The target was a nucleotidyltransferase family protein from Zavarzinia.

Target sequence: MTAYRPQYLEALALIARAASATVKAGGAAPILVGGAAVEFFTGGAITSGDFDLWTGADDLIRRNLLAVGFKDEDRQGRLVRGFYHPDLDMGVELVSGHLFDGRCDRARLVLARIGKDTIHLAPIEDLIADRMGQYNSSPQKVPAMLEQAAVLYLLADGLDDAYLHRRIHEDTAGDFGLPDLKDAAQELASKHERSRRHD

Starting nanobody, numbered sequentially rather than by an antibody scheme: EVQLVESGGGLVQAGGSLRLSCAASGRTFSLSFVGWFRQAPGKERTFVARISLSIDIDYYADSVKGRFTISRDNAKNTVYLQMNSLKPEDTAIYYCAAIGSSSYVGRYDYWGQGTQVTVSS

Structure prediction before any mutation:
Amino acid sequence: MTAYRPQYLEALALIARAASATVKAGGAAPILVGGAAVEFFTGGAITSGDFDLWTGADDLIRRNLLAVGFKDEDRQGRLVRGFYHPDLDMGVELVSGHLFDGRCDRARLVLARIGKDTIHLAPIEDLIADRMGQYNSSPQKVPAMLEQAAVLYLLADGLDDAYLHRRIHEDTAGDFGLPDLKDAAQELASKHERSRRHD
Amino acid sequence: EVQLVESGGGLVQAGGSLRLSCAASGRTFSLSFVGWFRQAPGKERTFVARISLSIDIDYYADSVKGRFTISRDNAKNTVYLQMNSLKPEDTAIYYCAAIGSSSYVGRYDYWGQGTQVTVSS
Repeated sequence: MTAYRPQYLEALALIARAASATVKAGGAAPILVGGAAVEFFTGGAITSGDFDLWTGADDLIRRNLLAVGFKDEDRQGRLVRGFYHPDLDMGVELVSGHLFDGRCDRARLVLARIGKDTIHLAPIEDLIADRMGQYNSSPQKVPAMLEQAAVLYLLADGLDDAYLHRRIHEDTAGDFGLPDLKDAAQELASKHERSRRHD
Repeated sequence: EVQLVESGGGLVQAGGSLRLSCAASGRTFSLSFVGWFRQAPGKERTFVARISLSIDIDYYADSVKGRFTISRDNAKNTVYLQMNSLKPEDTAIYYCAAIGSSSYVGRYDYWGQGTQVTVSS
């Protein structure tokens, strides 16, 4: 059974509250990216470390994160843009620059409702492409990143195949595309179906 | 072991609203998420929205965000899709689907038969 970790859910709720307050104050919407976005879309089957928030409104989101109980990071050796929540033992890192090297189509951002609050997440296609890029750049081709991409693909009916293929191609320097992702997803789905039959 | 039945489809003019229902029966305690999907004529089935049955989390496809709202009533084992500001391109058969308590994420194990939504211009 897929289930989110309780501390992930609590942190996500506080982060969504901070993101909603930031937008209400006229700031740009923060965007959840990285492993915590993967954890969100996989229903908690893939767990992450800290939350990565892409932001263009550092002062507002900083104040709003402090307001919901995060503190400036002083434990993990990170500088300036990190926060932690002492009660949840969960961290937030603010990231900036070009979202996915400027390759993300921002019209494709996902909007999630968390209780009464909302937060934007990276498009699933961009999360998949990023994971495949990490897999491709790894000297040993450790399968975990490809498996995460495959899990995301199996969950996400309604992906734009042309966009997804282009993004994978871009992030893997042309080494992979949608057919490679489909092969990995099919193998994962077949493995899962065999396990269910023998249970 | 779980049955899903959609209702609430019909014909509506552009700009109008409809509410779809997905009633679940059987071993519903084993469900973690319910999603809405739609299939337009001649096209692949696409994601619309998903809701957790245990926590207050839901999310939406880009094409419907701001117009559609997914909600649940756990006491009635029912999930709703409120569709506002309907457009002709929303015309489709709408399916609900559920994710079971399986060890692997995101596979929709149970599907309804679908309900037709037609939006006239």

Binding was never measured, and every structure and outcome here is a computational prediction.

The first trial made p.Phe33Trp/p.Arg50Gln in the binder. Phe33, in CDR1, had rested against target Tyr4 and Gly43, while Arg50, in CDR2, had hydrogen-bonded to the backbone of target Phe41. Predicted binding was much weaker, and the starting design remained the parent sequence. The variant could not be placed reliably on the target. A bulkier ring or the loss of arginine's reach could have been responsible.

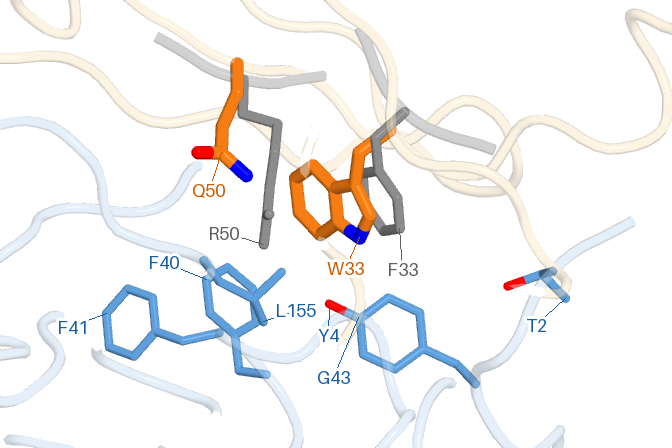
The p.Phe33Trp/p.Arg50Gln edits near target Tyr4, Phe41 and Gly43, with old side chains gray, new ones orange and target residues blue. Here and below, any dashes link polar atoms that lie close in one sampled model; the text goes by what most predictions agree on, which may be fewer bonds.

The edit p.Ser103Asn changed a CDR3 residue that only grazed target Met1 and His192. It weakened predicted binding. No dependable binding arrangement emerged, and serine's slight contacts did not explain why.

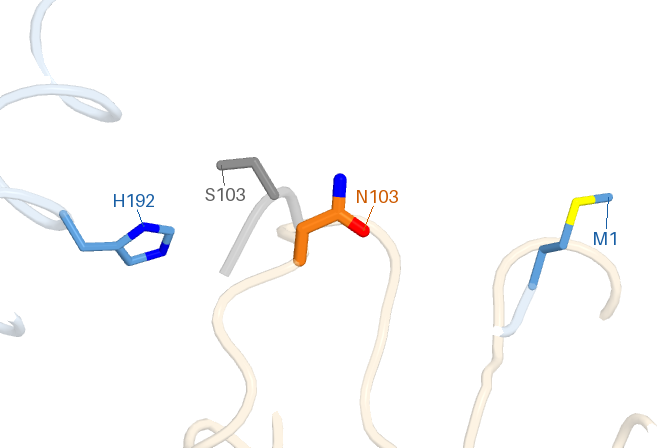
The p.Ser103Asn edit beside target Met1 and His192.

Next, p.Tyr59Asn replaced a CDR2 ring lying on target Phe40, Phe41, Val110 and Ala112. Predicted binding became far weaker. The binder's placement was again uncertain, probably because a short, polar amide covered this hydrophobic patch poorly.

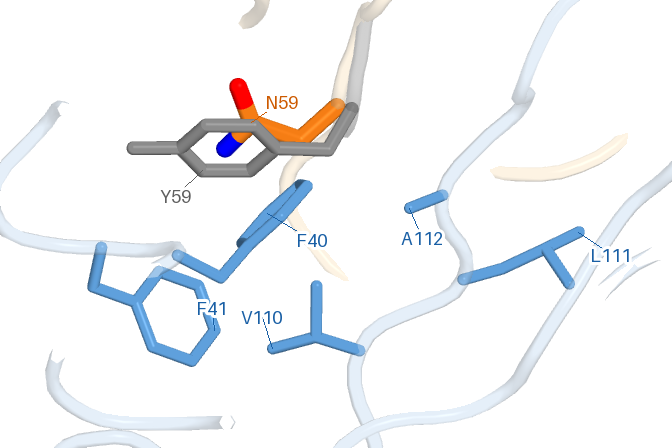
The p.Tyr59Asn variant laid onto the parent's pose, with target Phe40, Phe41, Val110 and Ala112.

In CDR3, p.Tyr104Ser/p.Gly106Ala altered a tyrosine packed against target Leu188 and His192 and a glycine brushing target Leu155. Predicted binding was much stronger, and this variant became the parent sequence. Ser104 only skimmed target Met1 and Ala45, while Ala106 settled against target Thr42. Binder Ser32 and Gly100 gained hydrogen bonds to target Thr2, and binder Arg45 formed a salt bridge with target Asp157, although binder Lys65 lost a hydrogen bond. The loop seemed to have reseated against the target's N-terminus, with binder Val105 taking over the tyrosine's partners. Neither edit could be credited alone.

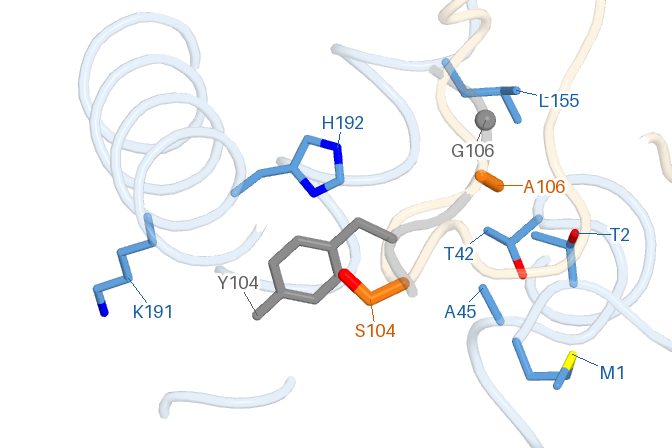
The p.Tyr104Ser/p.Gly106Ala edits among target Met1, Thr42, Ala45, Leu155 and His192.

The pair p.Ile57Glu/p.Asp109His followed. Ile57 had nestled against target Phe40 and Ile114, and Asp109 had lightly touched target His192 and Arg196. The result was far weaker predicted binding, with no trustworthy placement. Burying a carboxylate among hydrophobic residues was a plausible cost, as was removing an acid near an arginine.

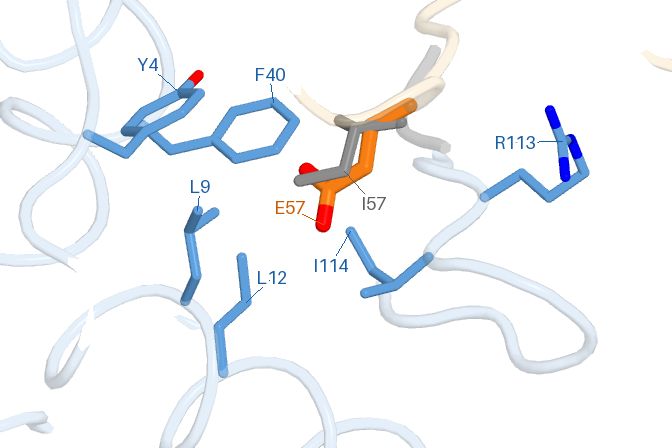
The p.Ile57Glu edit near target Phe40 and Ile114, with the variant laid onto the parent's pose.

Both edits in p.Asp56Glu/p.Arg107Lys preserved charge. Asp56 had formed a salt bridge with target Arg113 and had packed and shared a backbone hydrogen bond with target Gly115. Arg107 had merely brushed target Ala189 and His192. Predicted binding was much weaker. Glu56 kept the backbone bond but lost the bridge and the packing, while Lys107 stayed peripheral. The extra methylene may have carried the acid out of position.

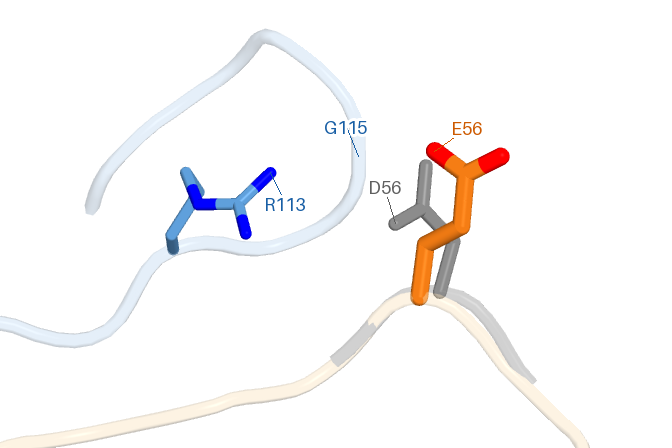
The p.Asp56Glu edit with target Arg113 and Gly115.

With p.Ile57Val/p.Val105Ile, two branched side chains traded sizes. Ile57 had contacted target Phe40 and Ile114, and Val105 had contacted target Leu188 and His192. Predicted binding was essentially unchanged, so the parent sequence stayed. Both replacements kept those partners, suggesting that either site tolerated a small difference in hydrophobic bulk.

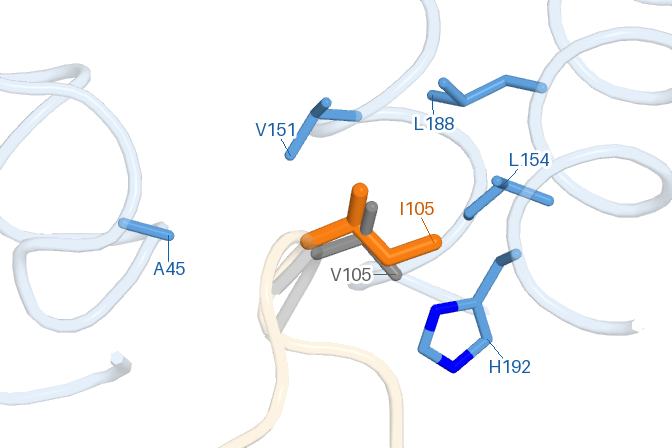
The p.Val105Ile edit among target Val151, Leu188 and His192.

The next trial was p.Phe33His/p.Val105Phe. Phe33 had packed against target Thr2, Tyr4 and Gly43, and Val105 against target Leu188 and His192. Predicted binding weakened sharply. The binder shifted, His33 held no lasting contact, and Phe105 lay against target Leu154, Leu155 and His192. Binder Ser32 also lost its bonds to target Thr2. The more polar ring at 33 may have anchored poorly, or the large ring at 105 may have displaced the binder.

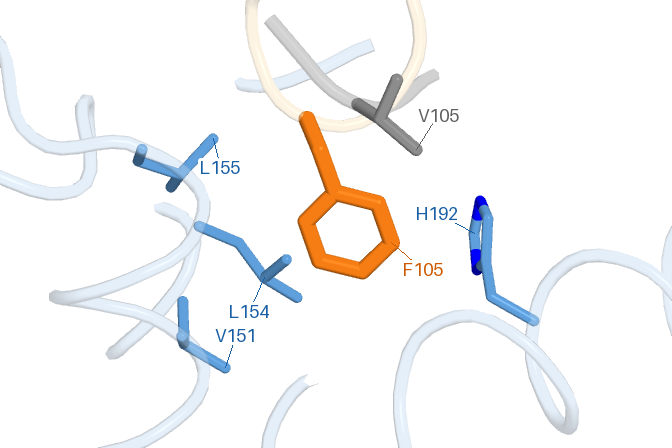
The p.Val105Phe edit near target Leu154, Leu155 and His192, with the old binder laid onto the new pose.

On its own, p.Ser103Gly removed the side chain of a residue whose backbone hydrogen-bonded to that of target Met1. This made predicted binding much weaker. Gly103 had no stable contact, and bonds from binder Ser32 to target Thr2 and from binder Arg50 to target Tyr4 disappeared. Serine probably supported a loop shape that flexible glycine could not hold.

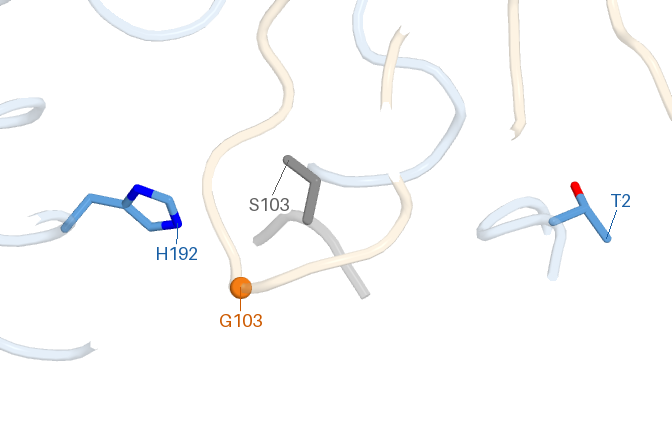
The p.Ser103Gly edit with target Thr2 and His192.

In p.Ser101Glu/p.Ser103Arg, long charged residues replaced serines whose backbones paired with target Thr2 and Met1, respectively. Far weaker binding was predicted. Both pairings vanished: Glu101 leaned on target Met1, and Arg103 scarcely reached it. Neighbouring hydrogen bonds went too, suggesting that one or both edits had loosened the hold on the target's N-terminus.

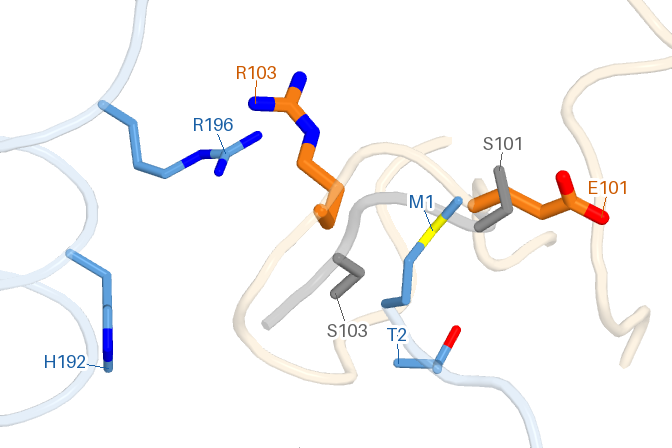
The p.Ser101Glu/p.Ser103Arg edits near target Met1 and Thr2.

Back in CDR1, p.Ser32Ala/p.Phe33Gln removed a serine hydrogen-bonded to target Thr2 and the ring lying on target Thr2, Tyr4 and Gly43. Predicted binding turned out much weaker. Both new residues made only glancing contact, and binder Arg50 lost its bond to target Tyr4. Alanine offered no hydroxyl and glutamine no aromatic face, and either loss could have mattered.

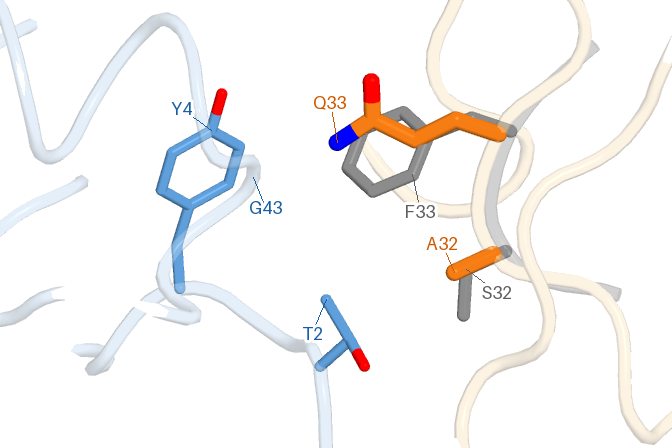
The p.Ser32Ala/p.Phe33Gln edits with target Thr2, Tyr4 and Gly43.

The single edit p.Ser101Arg changed a residue paired through its backbone with target Thr2. Predicted binding grew stronger, and the edit entered the parent sequence. Arg101 kept that pairing. Elsewhere, binder Val105 reached target Val151, and binder Asp109 gained packing on target His192 and a salt bridge with target Arg196, although binder Ser32 lost one bond to target Thr2. The benefit therefore seemed indirect, perhaps arising from an adjustment of CDR3.

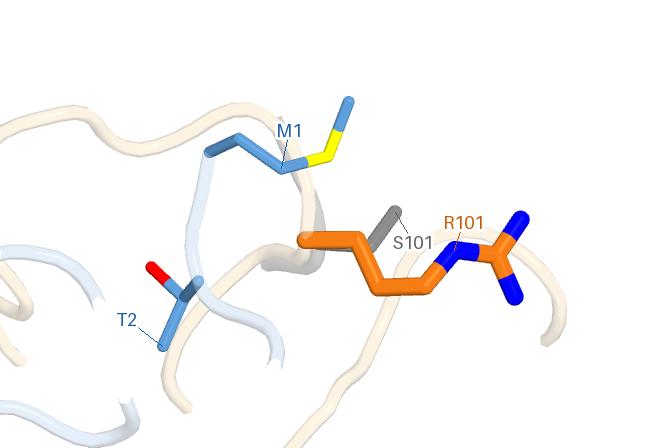
The p.Ser101Arg edit beside target Met1 and Thr2.

Then came p.Ile55Ala/p.Val105Ile. Ile55 had touched target Tyr4 and Leu9, while Val105 had sat among target Val151, Leu188 and His192. Stronger binding was predicted, and both edits were carried forward. Ala55 retained only target Leu9, and Ile105 kept all of valine's partners. Binder Ile57 now reached target Tyr4, and the backbone of binder Ala106 bonded to target Thr2. Trimming residue 55 may have let its neighbour settle closer, but the edits were not tested separately.

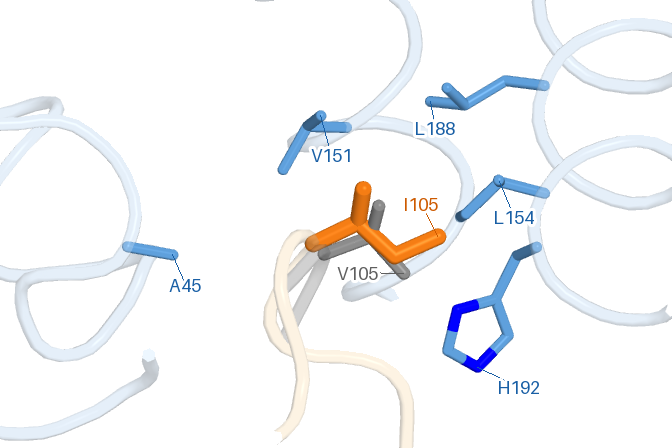
The p.Val105Ile edit with target Val151, Leu188 and His192.

The edit p.Gly100Tyr added a ring where glycine had only skimmed target Thr2. Predicted binding held about level, and the edit was not kept. Tyr100 made the same faint contact, so its ring probably pointed away from the target.

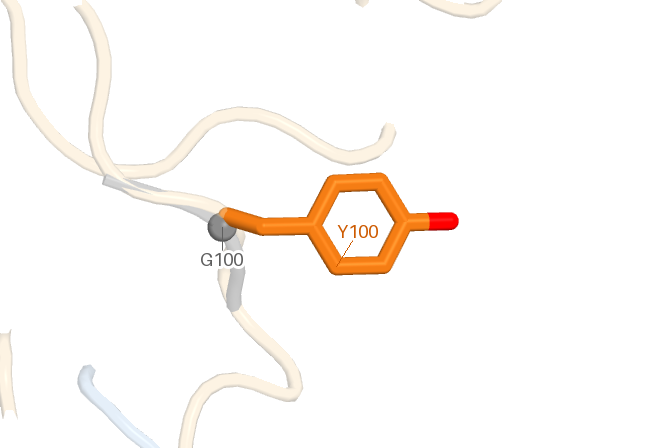
The p.Gly100Tyr edit, with no target residue close enough to be drawn.

In p.Tyr59Phe/p.Gly100Ser, the old residues were the tyrosine on target Phe40, Phe41, Val110 and Ala112 and the glycine grazing target Thr2. There was no appreciable change in predicted binding, and the parent sequence stood. Phe59 covered the same patch and Ser100 remained marginal, implying that the ring at 59 mattered more than its hydroxyl.

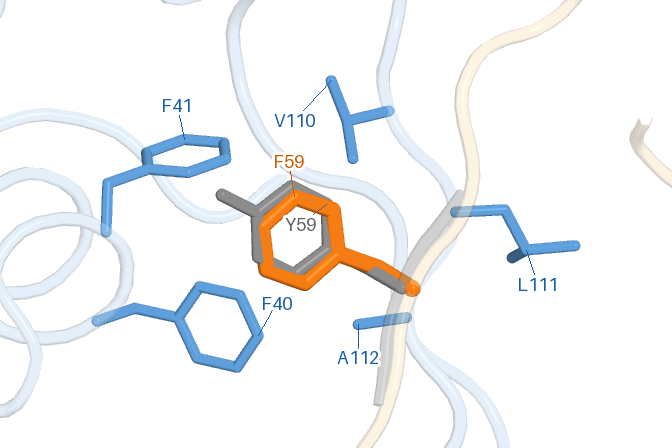
The p.Tyr59Phe edit over target Phe40, Phe41, Val110 and Ala112.

The combination p.Asp56Glu/p.Ser103Val changed the aspartate engaging target Arg113 and Gly115 and the serine whose backbone now bonded to target Met1 and Thr2. Predicted binding came out far weaker. Glu56 again lacked the salt bridge, and Val103 kept only the bond to target Met1. Binder Ala106 also lost its bond to target Thr2. A misplaced acid, a branched residue distorting the loop, or both could have accounted for this.

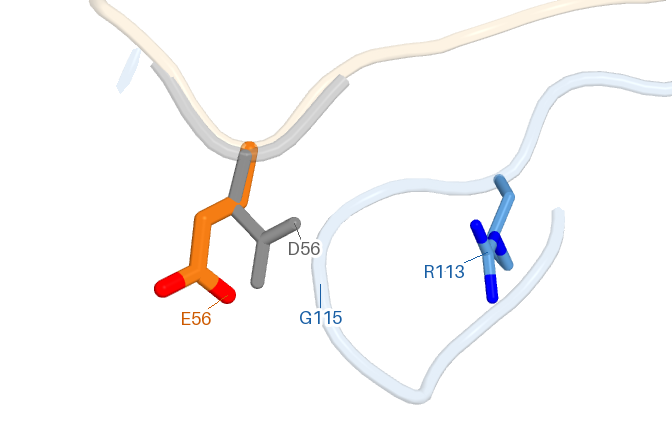
The p.Asp56Glu edit next to target Arg113 and Gly115.

With p.Tyr59Glu, an acid replaced the ring on target Phe40, Phe41, Val110 and Ala112. Predicted binding was weaker, and the edit was dropped. Glu59 lost target Val110 but kept the other partners, and binder Tyr60 gained a backbone bond to target Leu111. Glutamate's methylenes probably supplied some packing, though a charged tip suited the patch less well than a ring.

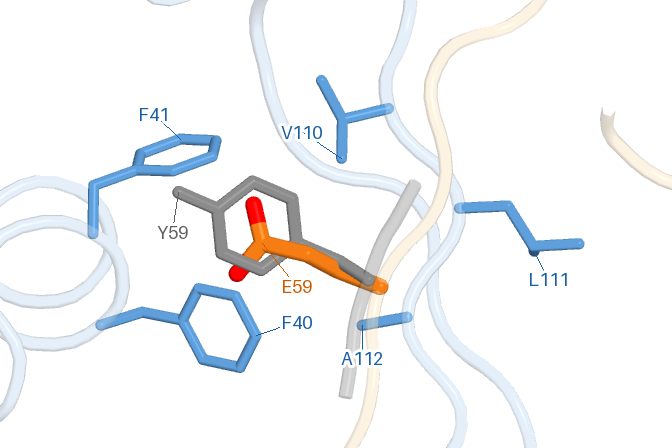
The p.Tyr59Glu edit with target Phe40, Phe41, Val110, Leu111 and Ala112.

The best design overall carried p.Ile55Ala/p.Ser101Arg/p.Tyr104Ser/p.Val105Ile/p.Gly106Ala. Its interface was modelled with confidence, and its predicted binding was much stronger than that of the starting nanobody.

Final sequence: EVQLVESGGGLVQAGGSLRLSCAASGRTFSLSFVGWFRQAPGKERTFVARISLSADIDYYADSVKGRFTISRDNAKNTVYLQMNSLKPEDTAIYYCAAIGRSSSIARYDYWGQGTQVTVSS

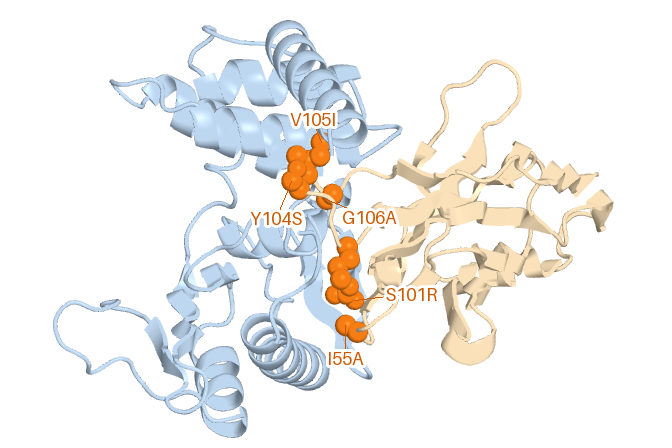
The whole final complex, with the target pale blue, the binder pale orange and side chains that differ from the start as orange spheres.

Against this target, the predictions favored a binder that held the N-terminal Met1 and Thr2 through Ser32 and the CDR3 backbone at 101, 103 and 106. Serine was preferred at binder 103 and arginine at 101, and small residues at 104 and 106 worked well together. Binder Phe33 and Arg50 engaged the region around target Tyr4, Phe41 and Gly43, and every variant changing them fared poorly, though always with two edits at once.

The hydrophobic surface around target Phe40 favored an aromatic ring at binder 59 and isoleucine or valine at 57, with alanine fitting at 55. Target Val151, Leu188 and His192 likewise suited a branched aliphatic residue at binder 105. In the final model, binder Asp56 and Asp58 paired with target Arg113, Asp109 with target Arg196, and Arg45 with target Asp157. Binder position 100 was tolerant.

The predictions argued against polar or charged replacements at binder 59 and against replacing Ser103. Less certainly, because the edits came in pairs, they also disfavored acids at 57 or 101, a longer acid at 56 and a bulky ring at 105.